Interviewer: The target is the putative N-acetyltransferase YafP, from bacteria. Its sequence is: MKKMKMEYKKAMANDTGRIVSLVHHTIMTVYPQYYPEKVVDFFCGLHCEKNIRRDVEKGNVGIVYSGERLAGTGSFDRNHITRVYVAPEFQRQGYGSFIMEQLEERIGQYHDEIILDTSLPASTMYERRGYKTLRHERIDVGGGVMLVYEVMKKECKER
The binder starts as this 65-residue miniprotein: MKEILEFLEETDAVMVKVDPDDPSIAKVQYFENGELKKKAFKVNEEEAKEVRKLKKEVYERWARR
Nobody has measured binding here; the structures and the effects we discuss all come from a computer model's predictions. The first candidate combines three mutations: aspartate 21 to glutamate, lysine 56 to arginine and glutamate 60 to asparagine. In the binder, Asp21 is a loop residue forming salt bridges with the target's Arg92 and Arg128. Lys56 and Glu60 sit on the second helix, where Lys56 hydrogen-bonds to the backbone of Pro32 and Glu60 rests against Pro36. Does the trio confer improved recognition of the target?

Designer: No, recognition is predicted to worsen, so the starting design remains the incumbent. Glu21 still lies against Arg128, but both salt bridges are gone. Arg56 keeps the bond to Pro32, and Asn60 stays against Pro36. The mutations arrive together, so the blame can't be assigned to any one of them.

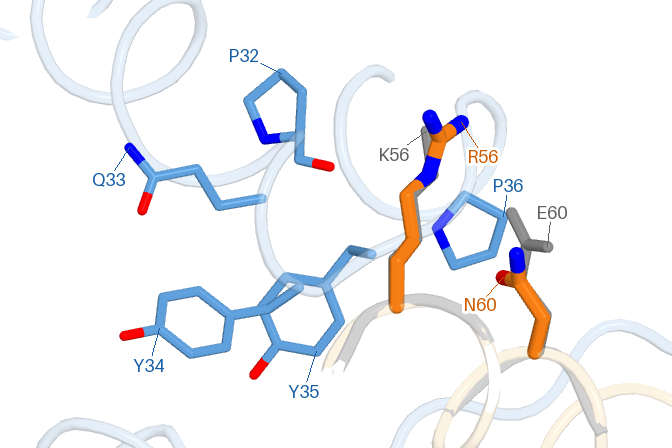
Lysine 56 to arginine and glutamate 60 to asparagine near target residues Pro32 to Pro36, with old side chains gray, new ones orange and the target's residues blue. The close-ups each come from a single predicted structure, whose polar contacts are dashed; a bond that most other predictions lack is treated as absent in the text.

Interviewer: Next is glutamine 29 to phenylalanine, on the binder's second strand. Gln29 lies against the target's Leu120 and hydrogen-bonds to Ser123. I'd welcome your opinion on whether this pushes the affinity up or down.

Designer: Down, according to the prediction, and the incumbent stands. Phe29 still covers Leu120 but can't hydrogen-bond to Ser123 through its side chain. Losing that polar partner is a likely reason.

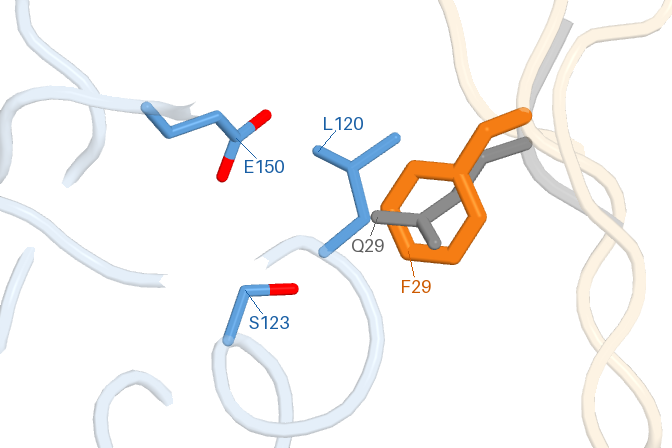
Glutamine 29 to phenylalanine, beside the target's Leu120, Ser123 and Glu150.

Interviewer: Alanine 63 to leucine, then, near the end of the second helix. Ala63 makes a backbone-to-backbone hydrogen bond with the target's Met146. Would the larger side chain disrupt binding?

Designer: No, it is predicted to enhance binding, and by a large margin. The Leu63 candidate becomes the incumbent. Leu63 reaches Pro36, Val145 and Met146, although the backbone bond is no longer seen. The gain probably comes from covering more of a nonpolar patch.

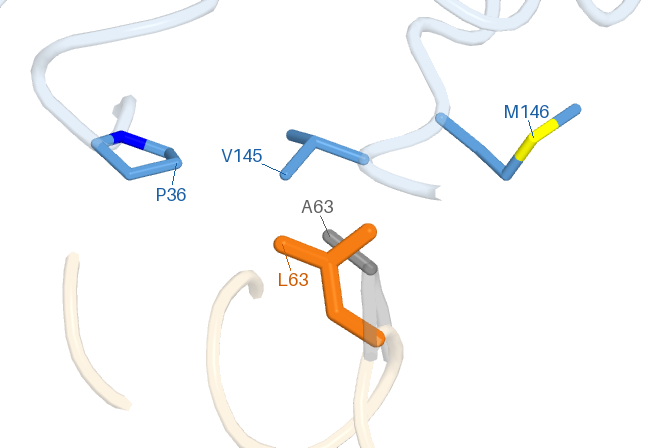
Alanine 63 to leucine, beside the target's Pro36, Val145 and Met146.

Interviewer: With Leu63 in place, consider tryptophan 62 to phenylalanine, one position earlier on that helix. Trp62 touches the target's Met146 and Val148. Is the phenylalanine variant predicted to be the better binder?

Designer: No, the two are predicted to be comparable, so the incumbent keeps Trp62. Phe62 gives up Met146 but still meets Val148. A smaller aromatic ring may be enough here.

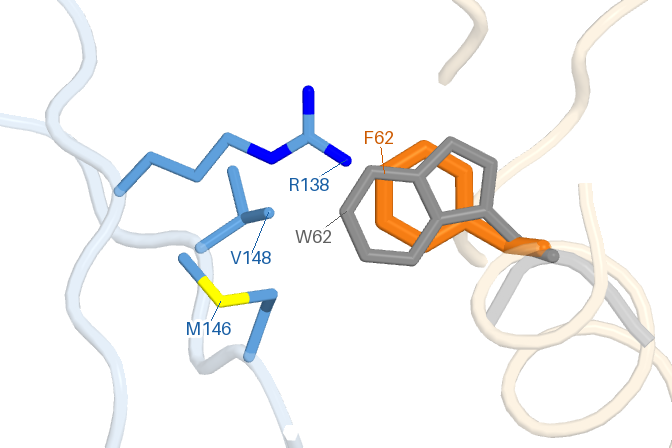
Tryptophan 62 to phenylalanine, beside the target's Arg138, Met146 and Val148.

Interviewer: Another trio: lysine 27 to alanine, glutamine 29 to asparagine and leucine 63 back to alanine. Lys27, on the second strand, forms a salt bridge with the target's Glu127. Gln29 now bonds to the Leu120 backbone, Ser123 and Glu150 as well as covering Leu120, and Leu63 has the contacts you just described. Does this variant still hold onto the target as well as before?

Designer: No, it is predicted to hold on far less well, and the incumbent is unchanged. Ala27 has no lasting contact with the target, Asn29 keeps only Leu120, and Ala63 returns to its backbone bond with Met146. Undoing the leucine probably costs a good deal, but the shares of the other two can't be separated.

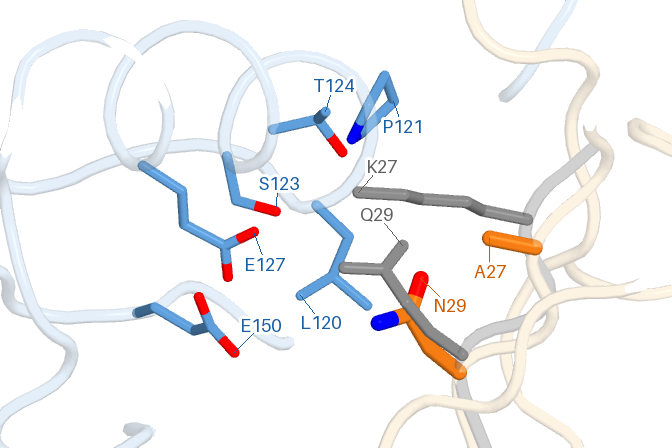
Lysine 27 to alanine and glutamine 29 to asparagine, near target residues Leu120 to Glu127 and Glu150.

Interviewer: I would like to ask, if you don't mind, whether phenylalanine 31 to arginine is bad news for binding. Phe31 is on the second strand, against the target's His136, Arg138 and Val148.

Designer: Yes, very bad news in the prediction, and Phe31 stays in the incumbent. The model can't place the arginine variant on the target with any confidence. A likely reason is that a positive charge replaces a nonpolar ring right beside Arg138, which is also positive.

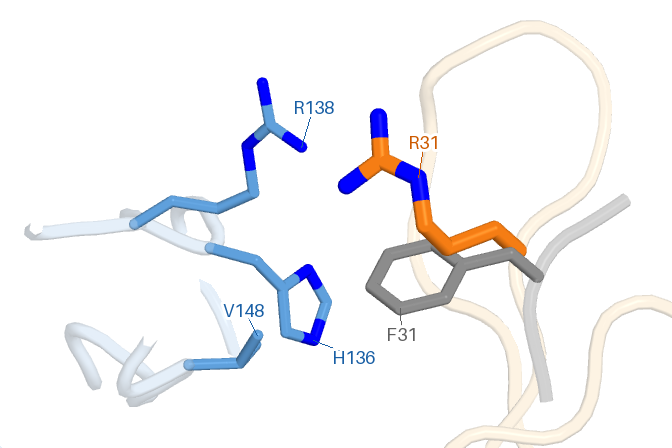
Phenylalanine 31 to arginine, beside the target's His136, Arg138 and Val148.

Interviewer: Tyrosine 59 to phenylalanine removes a single hydroxyl group. Tyr59, on the second helix, lies against the target's Tyr35 and Pro36, and its side chain hydrogen-bonds to the backbone of Met146 and Val148. Does the mutation confer improved recognition?

Designer: No, recognition is predicted to worsen, and the incumbent holds. Phe59 keeps Tyr35 and Pro36 but loses both hydrogen bonds. Since the ring remains, the missing hydroxyl is the probable cause.

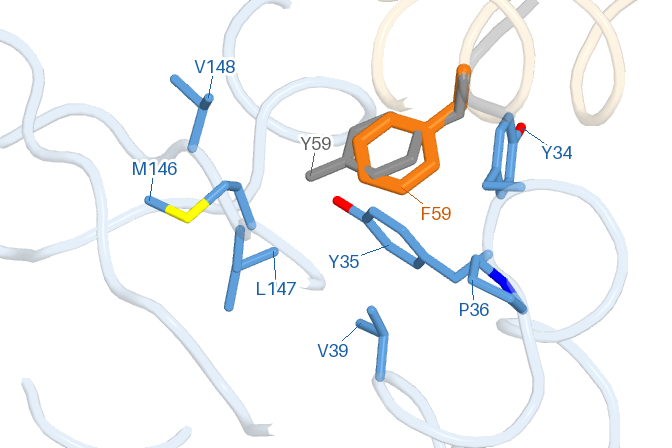
Tyrosine 59 to phenylalanine, beside the target's Tyr35, Pro36, Met146 and Val148.

Interviewer: Now three at once: aspartate 19 to histidine, glycine 34 to serine and glutamate 60 to arginine. Asp19, in a loop, forms a salt bridge with the target's Arg128. Gly34, in another loop, only grazes His136, and Glu60 only grazes Pro36. Do they push the affinity up or down?

Designer: Neither direction, by the prediction, so the incumbent remains. His19 still touches Arg128 without the salt bridge, Ser34 does no more than glycine did, and Arg60 lies more fully against Pro36. Small gains and losses may cancel, but the contacts don't show which.

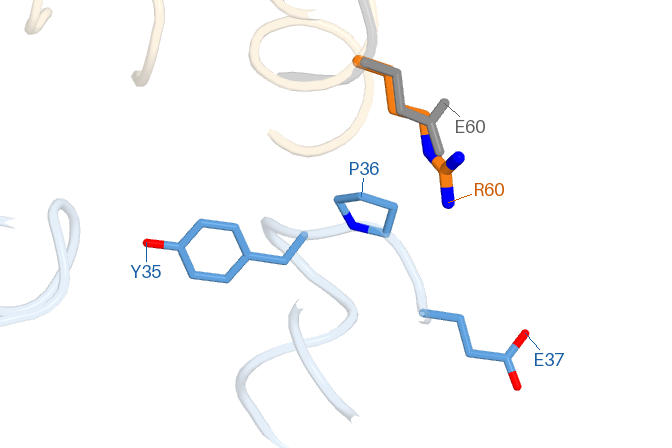
Glutamate 60 to arginine, near the target's Tyr35, Pro36 and Glu37.

Interviewer: Take position 19 alone, then: aspartate 19 to tryptophan, again giving up the salt bridge with Arg128. Would that disrupt binding?

Designer: No, binding looks undisturbed in the prediction, and the incumbent keeps Asp19. Trp19 settles against the target's Thr124 instead. That new contact may make up for the lost charge pairing.

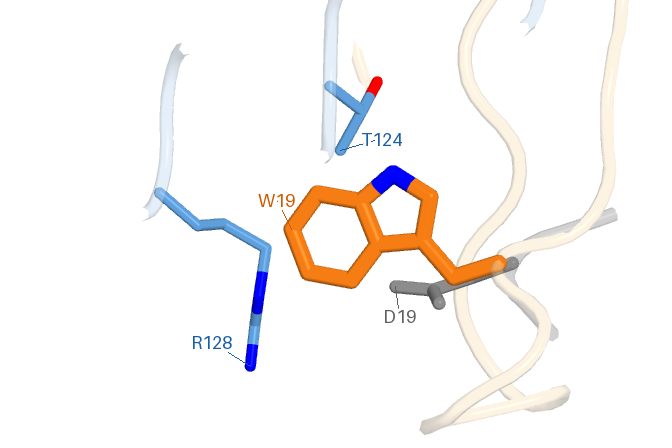
Aspartate 19 to tryptophan, beside the target's Thr124 and Arg128.

Interviewer: The next candidate carries methionine 15 to leucine, lysine 56 to leucine and glutamate 60 to tyrosine. Met15, on the first strand, touches the target's Tyr34, Tyr35, Leu120 and Pro121. Lys56 shares a backbone-to-backbone bond with Gln33 and lies along Tyr34 and Tyr35, while Glu60 grazes Pro36. Is this variant predicted to be the better binder?

Designer: No, it is predicted to be far worse, and the incumbent survives intact. The model finds no reliable placement for it, so there are no new contacts to interpret. Losing the positive charge at 56 may contribute, but nothing here separates the three mutations.

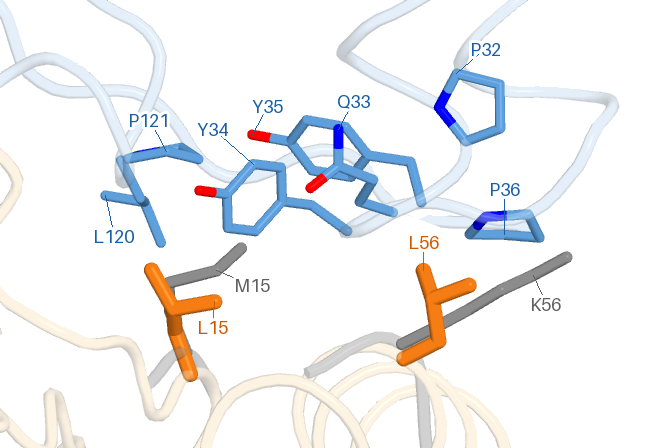
Methionine 15 to leucine and lysine 56 to leucine, laid onto the earlier design's pose near the target's Tyr34, Tyr35, Leu120 and Pro121.

Interviewer: Back to position 29, with glutamine 29 to tyrosine. Gln29 still covers Leu120 and bonds to its backbone, to Ser123 and to Glu150. Does the tyrosine variant hold onto the target as well as before?

Designer: No, it is predicted to hold on less well, so Gln29 stays in the incumbent. Tyr29 keeps every one of those contacts except Glu150, while the binder's Val14 loses its own touch on Leu120. The bulk of an aromatic ring may fit poorly here, which would also suit the phenylalanine result.

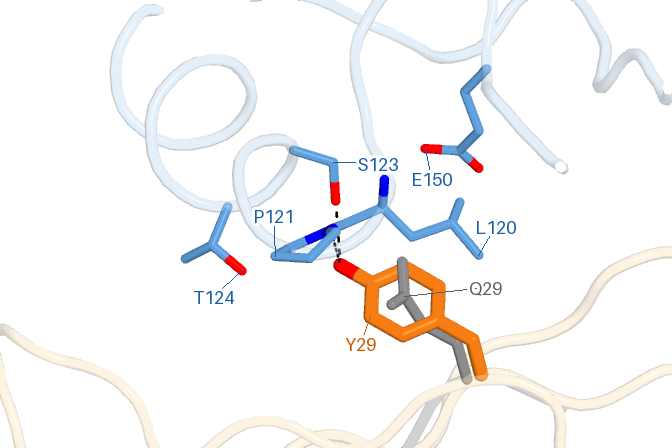
Glutamine 29 to tyrosine, near the target's Leu120, Ser123 and Glu150.

Interviewer: And glutamine 29 to glutamate, which is almost the same size but negatively charged? The contacts at stake are the same. Is it bad news for binding?

Designer: Yes, it is predicted to be bad news, and the incumbent doesn't change. Glu29 keeps Leu120 and Ser123 but places its charge close to the target's Glu150. Repulsion between the two negative groups is the likely reason.

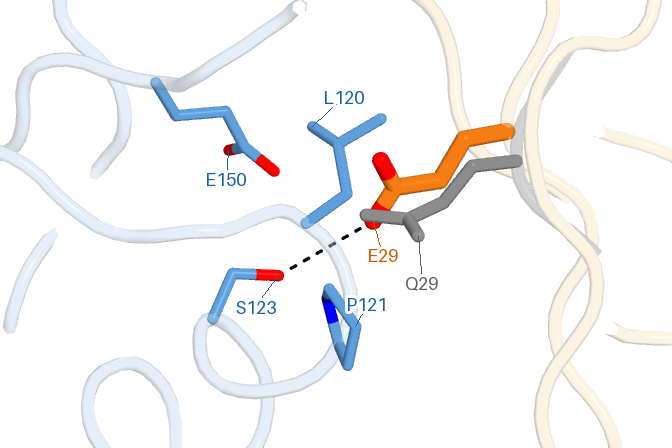
Glutamine 29 to glutamate, beside the target's Leu120, Ser123 and Glu150.

Interviewer: Here is a trio on the second helix: lysine 55 to serine, glutamate 60 to valine and tryptophan 62 to phenylalanine. Lys55 hydrogen-bonds to the target's Gln33 and lies against Gln33 and Tyr34. Glu60 grazes Pro36, and Trp62 touches Met146 and Val148. Does the set confer improved recognition?

Designer: Yes, recognition is predicted to improve, and this candidate becomes the incumbent. Ser55 keeps only Tyr34, Val60 sits against Pro36, and Phe62 now meets Arg138. A nonpolar valine suits a proline, which may help. Phenylalanine 62 alone made no difference earlier, so it is unlikely to explain the gain by itself.

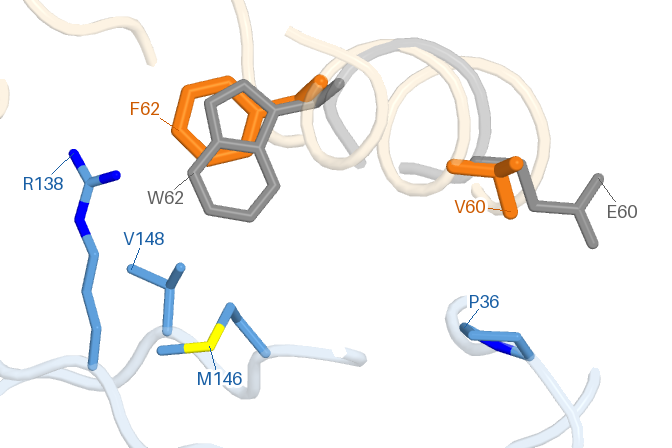
Tryptophan 62 to phenylalanine and glutamate 60 to valine, beside the target's Pro36, Arg138, Met146 and Val148.

Interviewer: From that incumbent, phenylalanine 62 to glutamine replaces the ring against Arg138 with a polar side chain. Does it push the affinity up or down?

Designer: Down, and sharply, in the prediction, so Phe62 stays. Gln62 has only a marginal contact with Arg138. The position seems to need an aromatic side chain, since tryptophan and phenylalanine both serve.

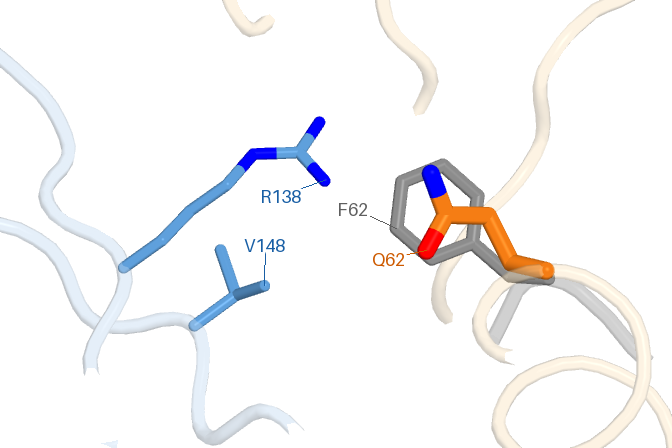
Phenylalanine 62 to glutamine, beside the target's Arg138 and Val148.

Interviewer: Lysine 17 to leucine, on the first strand: Lys17 lies against the target's Tyr34 and Pro121 and hydrogen-bonds to the Pro121 backbone. Would losing that disrupt binding?

Designer: No, it is predicted to enhance binding, and the Leu17 candidate is the new incumbent. Leu17 itself touches only Pro121. Elsewhere, the binder's Val14 gains Val148 and Lys27 regains its salt bridge with Glu127. A nonpolar side chain probably suits the proline better than a charged one.

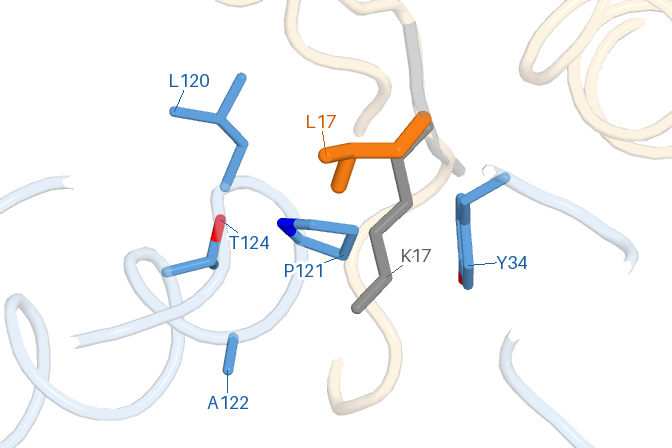
Lysine 17 to leucine, near the target's Tyr34, Leu120 and Pro121.

Interviewer: Tyrosine 59 to leucine removes the ring as well as the hydroxyl. Tyr59 still has Tyr35, Pro36 and the two backbone bonds to Met146 and Val148. Is the leucine variant predicted to be the better binder?

Designer: No, it is predicted to be far worse, and the incumbent keeps Tyr59. The model no longer settles on a dependable pose. Leucine can offer neither the aromatic surface nor the hydrogen bonds, which probably explains a bigger loss than phenylalanine caused.

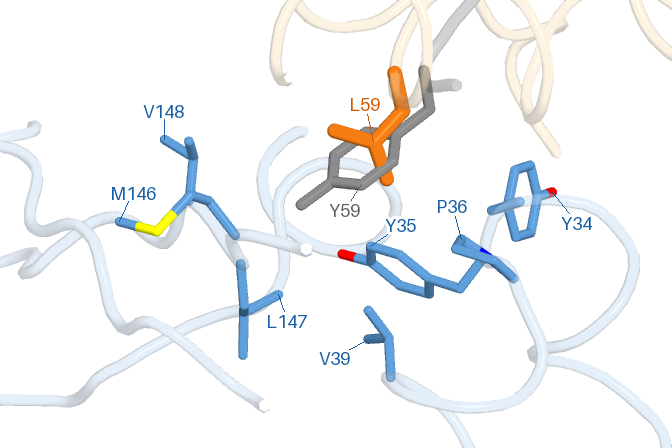
Tyrosine 59 to leucine, near the target's Tyr35, Pro36, Met146 and Val148.

Interviewer: Aspartate 21 to leucine trades the loop's salt bridge with Arg128 for a nonpolar side chain. Does the variant still hold on as well as before?

Designer: Yes, just as well, by the prediction, though with no gain to displace the incumbent. Leu21 lies against the target's Met125 and Arg128. Its contact with Met125 may offset the lost charge pairing.

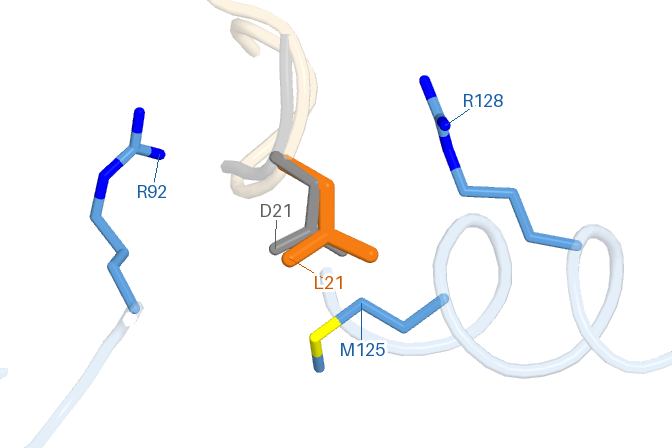
Aspartate 21 to leucine, beside the target's Arg92, Met125 and Arg128.

Interviewer: Lysine 56 to arginine, this time by itself. Lys56 bonds to the Pro32 backbone, shares a backbone-to-backbone bond with Gln33 and touches Tyr34 and Tyr35. Is the swap bad news?

Designer: Neither good nor bad, the prediction says, so the incumbent stays as it is. Arg56 reproduces every one of those contacts. Keeping the positive charge is probably what makes the swap harmless.

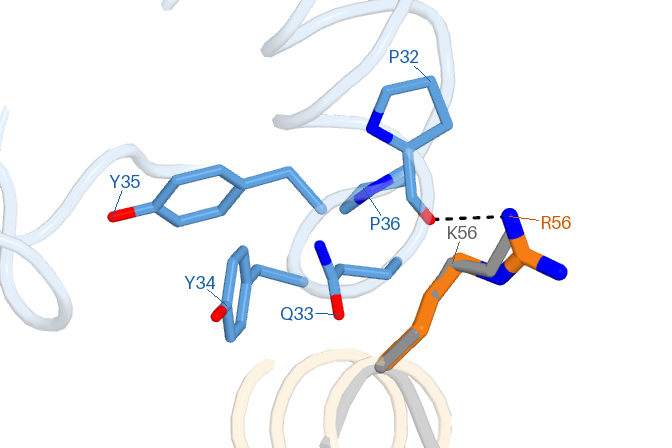
Lysine 56 to arginine, near target residues Pro32 to Pro36.

Interviewer: Where does that leave the design?

Designer: The overall best is the incumbent with Leu17, Ser55, Val60, Phe62 and Leu63, predicted to be far better than the starting design. Its sequence is: MKEILEFLEETDAVMVLVDPDDPSIAKVQYFENGELKKKAFKVNEEEAKEVRKLSKEVYVRFLRR

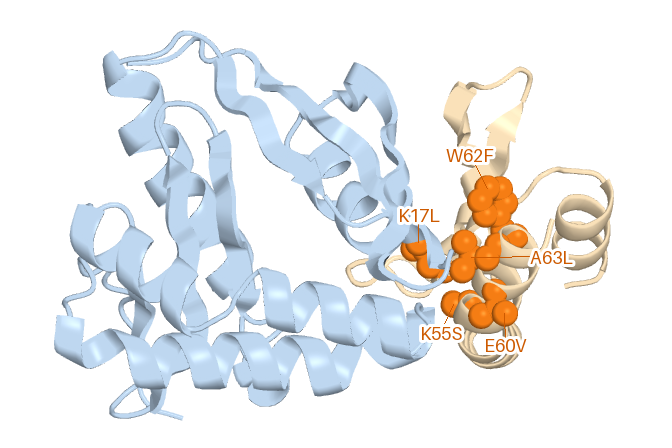
The whole final complex, with the target pale blue, the binder pale orange and the side chains that differ from the start shown as orange spheres.

Interviewer: What does this target want from a binder?

Designer: The predictions favor a nonpolar and aromatic core with a few well-placed polar contacts. On the second helix, position 63 wants a large nonpolar side chain against Met146. Position 59 wants tyrosine, for both its ring and its hydroxyl, and position 62 wants an aromatic ring of either size. On the strands, phenylalanine suits position 31, and leucine beats lysine at 17, beside Pro121.

Position 29 favors glutamine: phenylalanine, tyrosine and glutamate are each predicted to be worse. Position 56 accepts lysine or arginine; leucine appears only within a failing trio, so its own effect is unknown. Serine 55 and valine 60 belong to a winning set, but their separate contributions are unresolved, as are those of Met15 and Lys27, which change only in losing combinations.

The loop is more forgiving. Tryptophan at 19 and leucine at 21 each match aspartate, so the salt bridges to Arg128 look replaceable one at a time. What the predictions warn against is a positive charge at 31 near Arg138, a negative one at 29 near Glu150, a polar side chain at 62, and trimming Tyr59.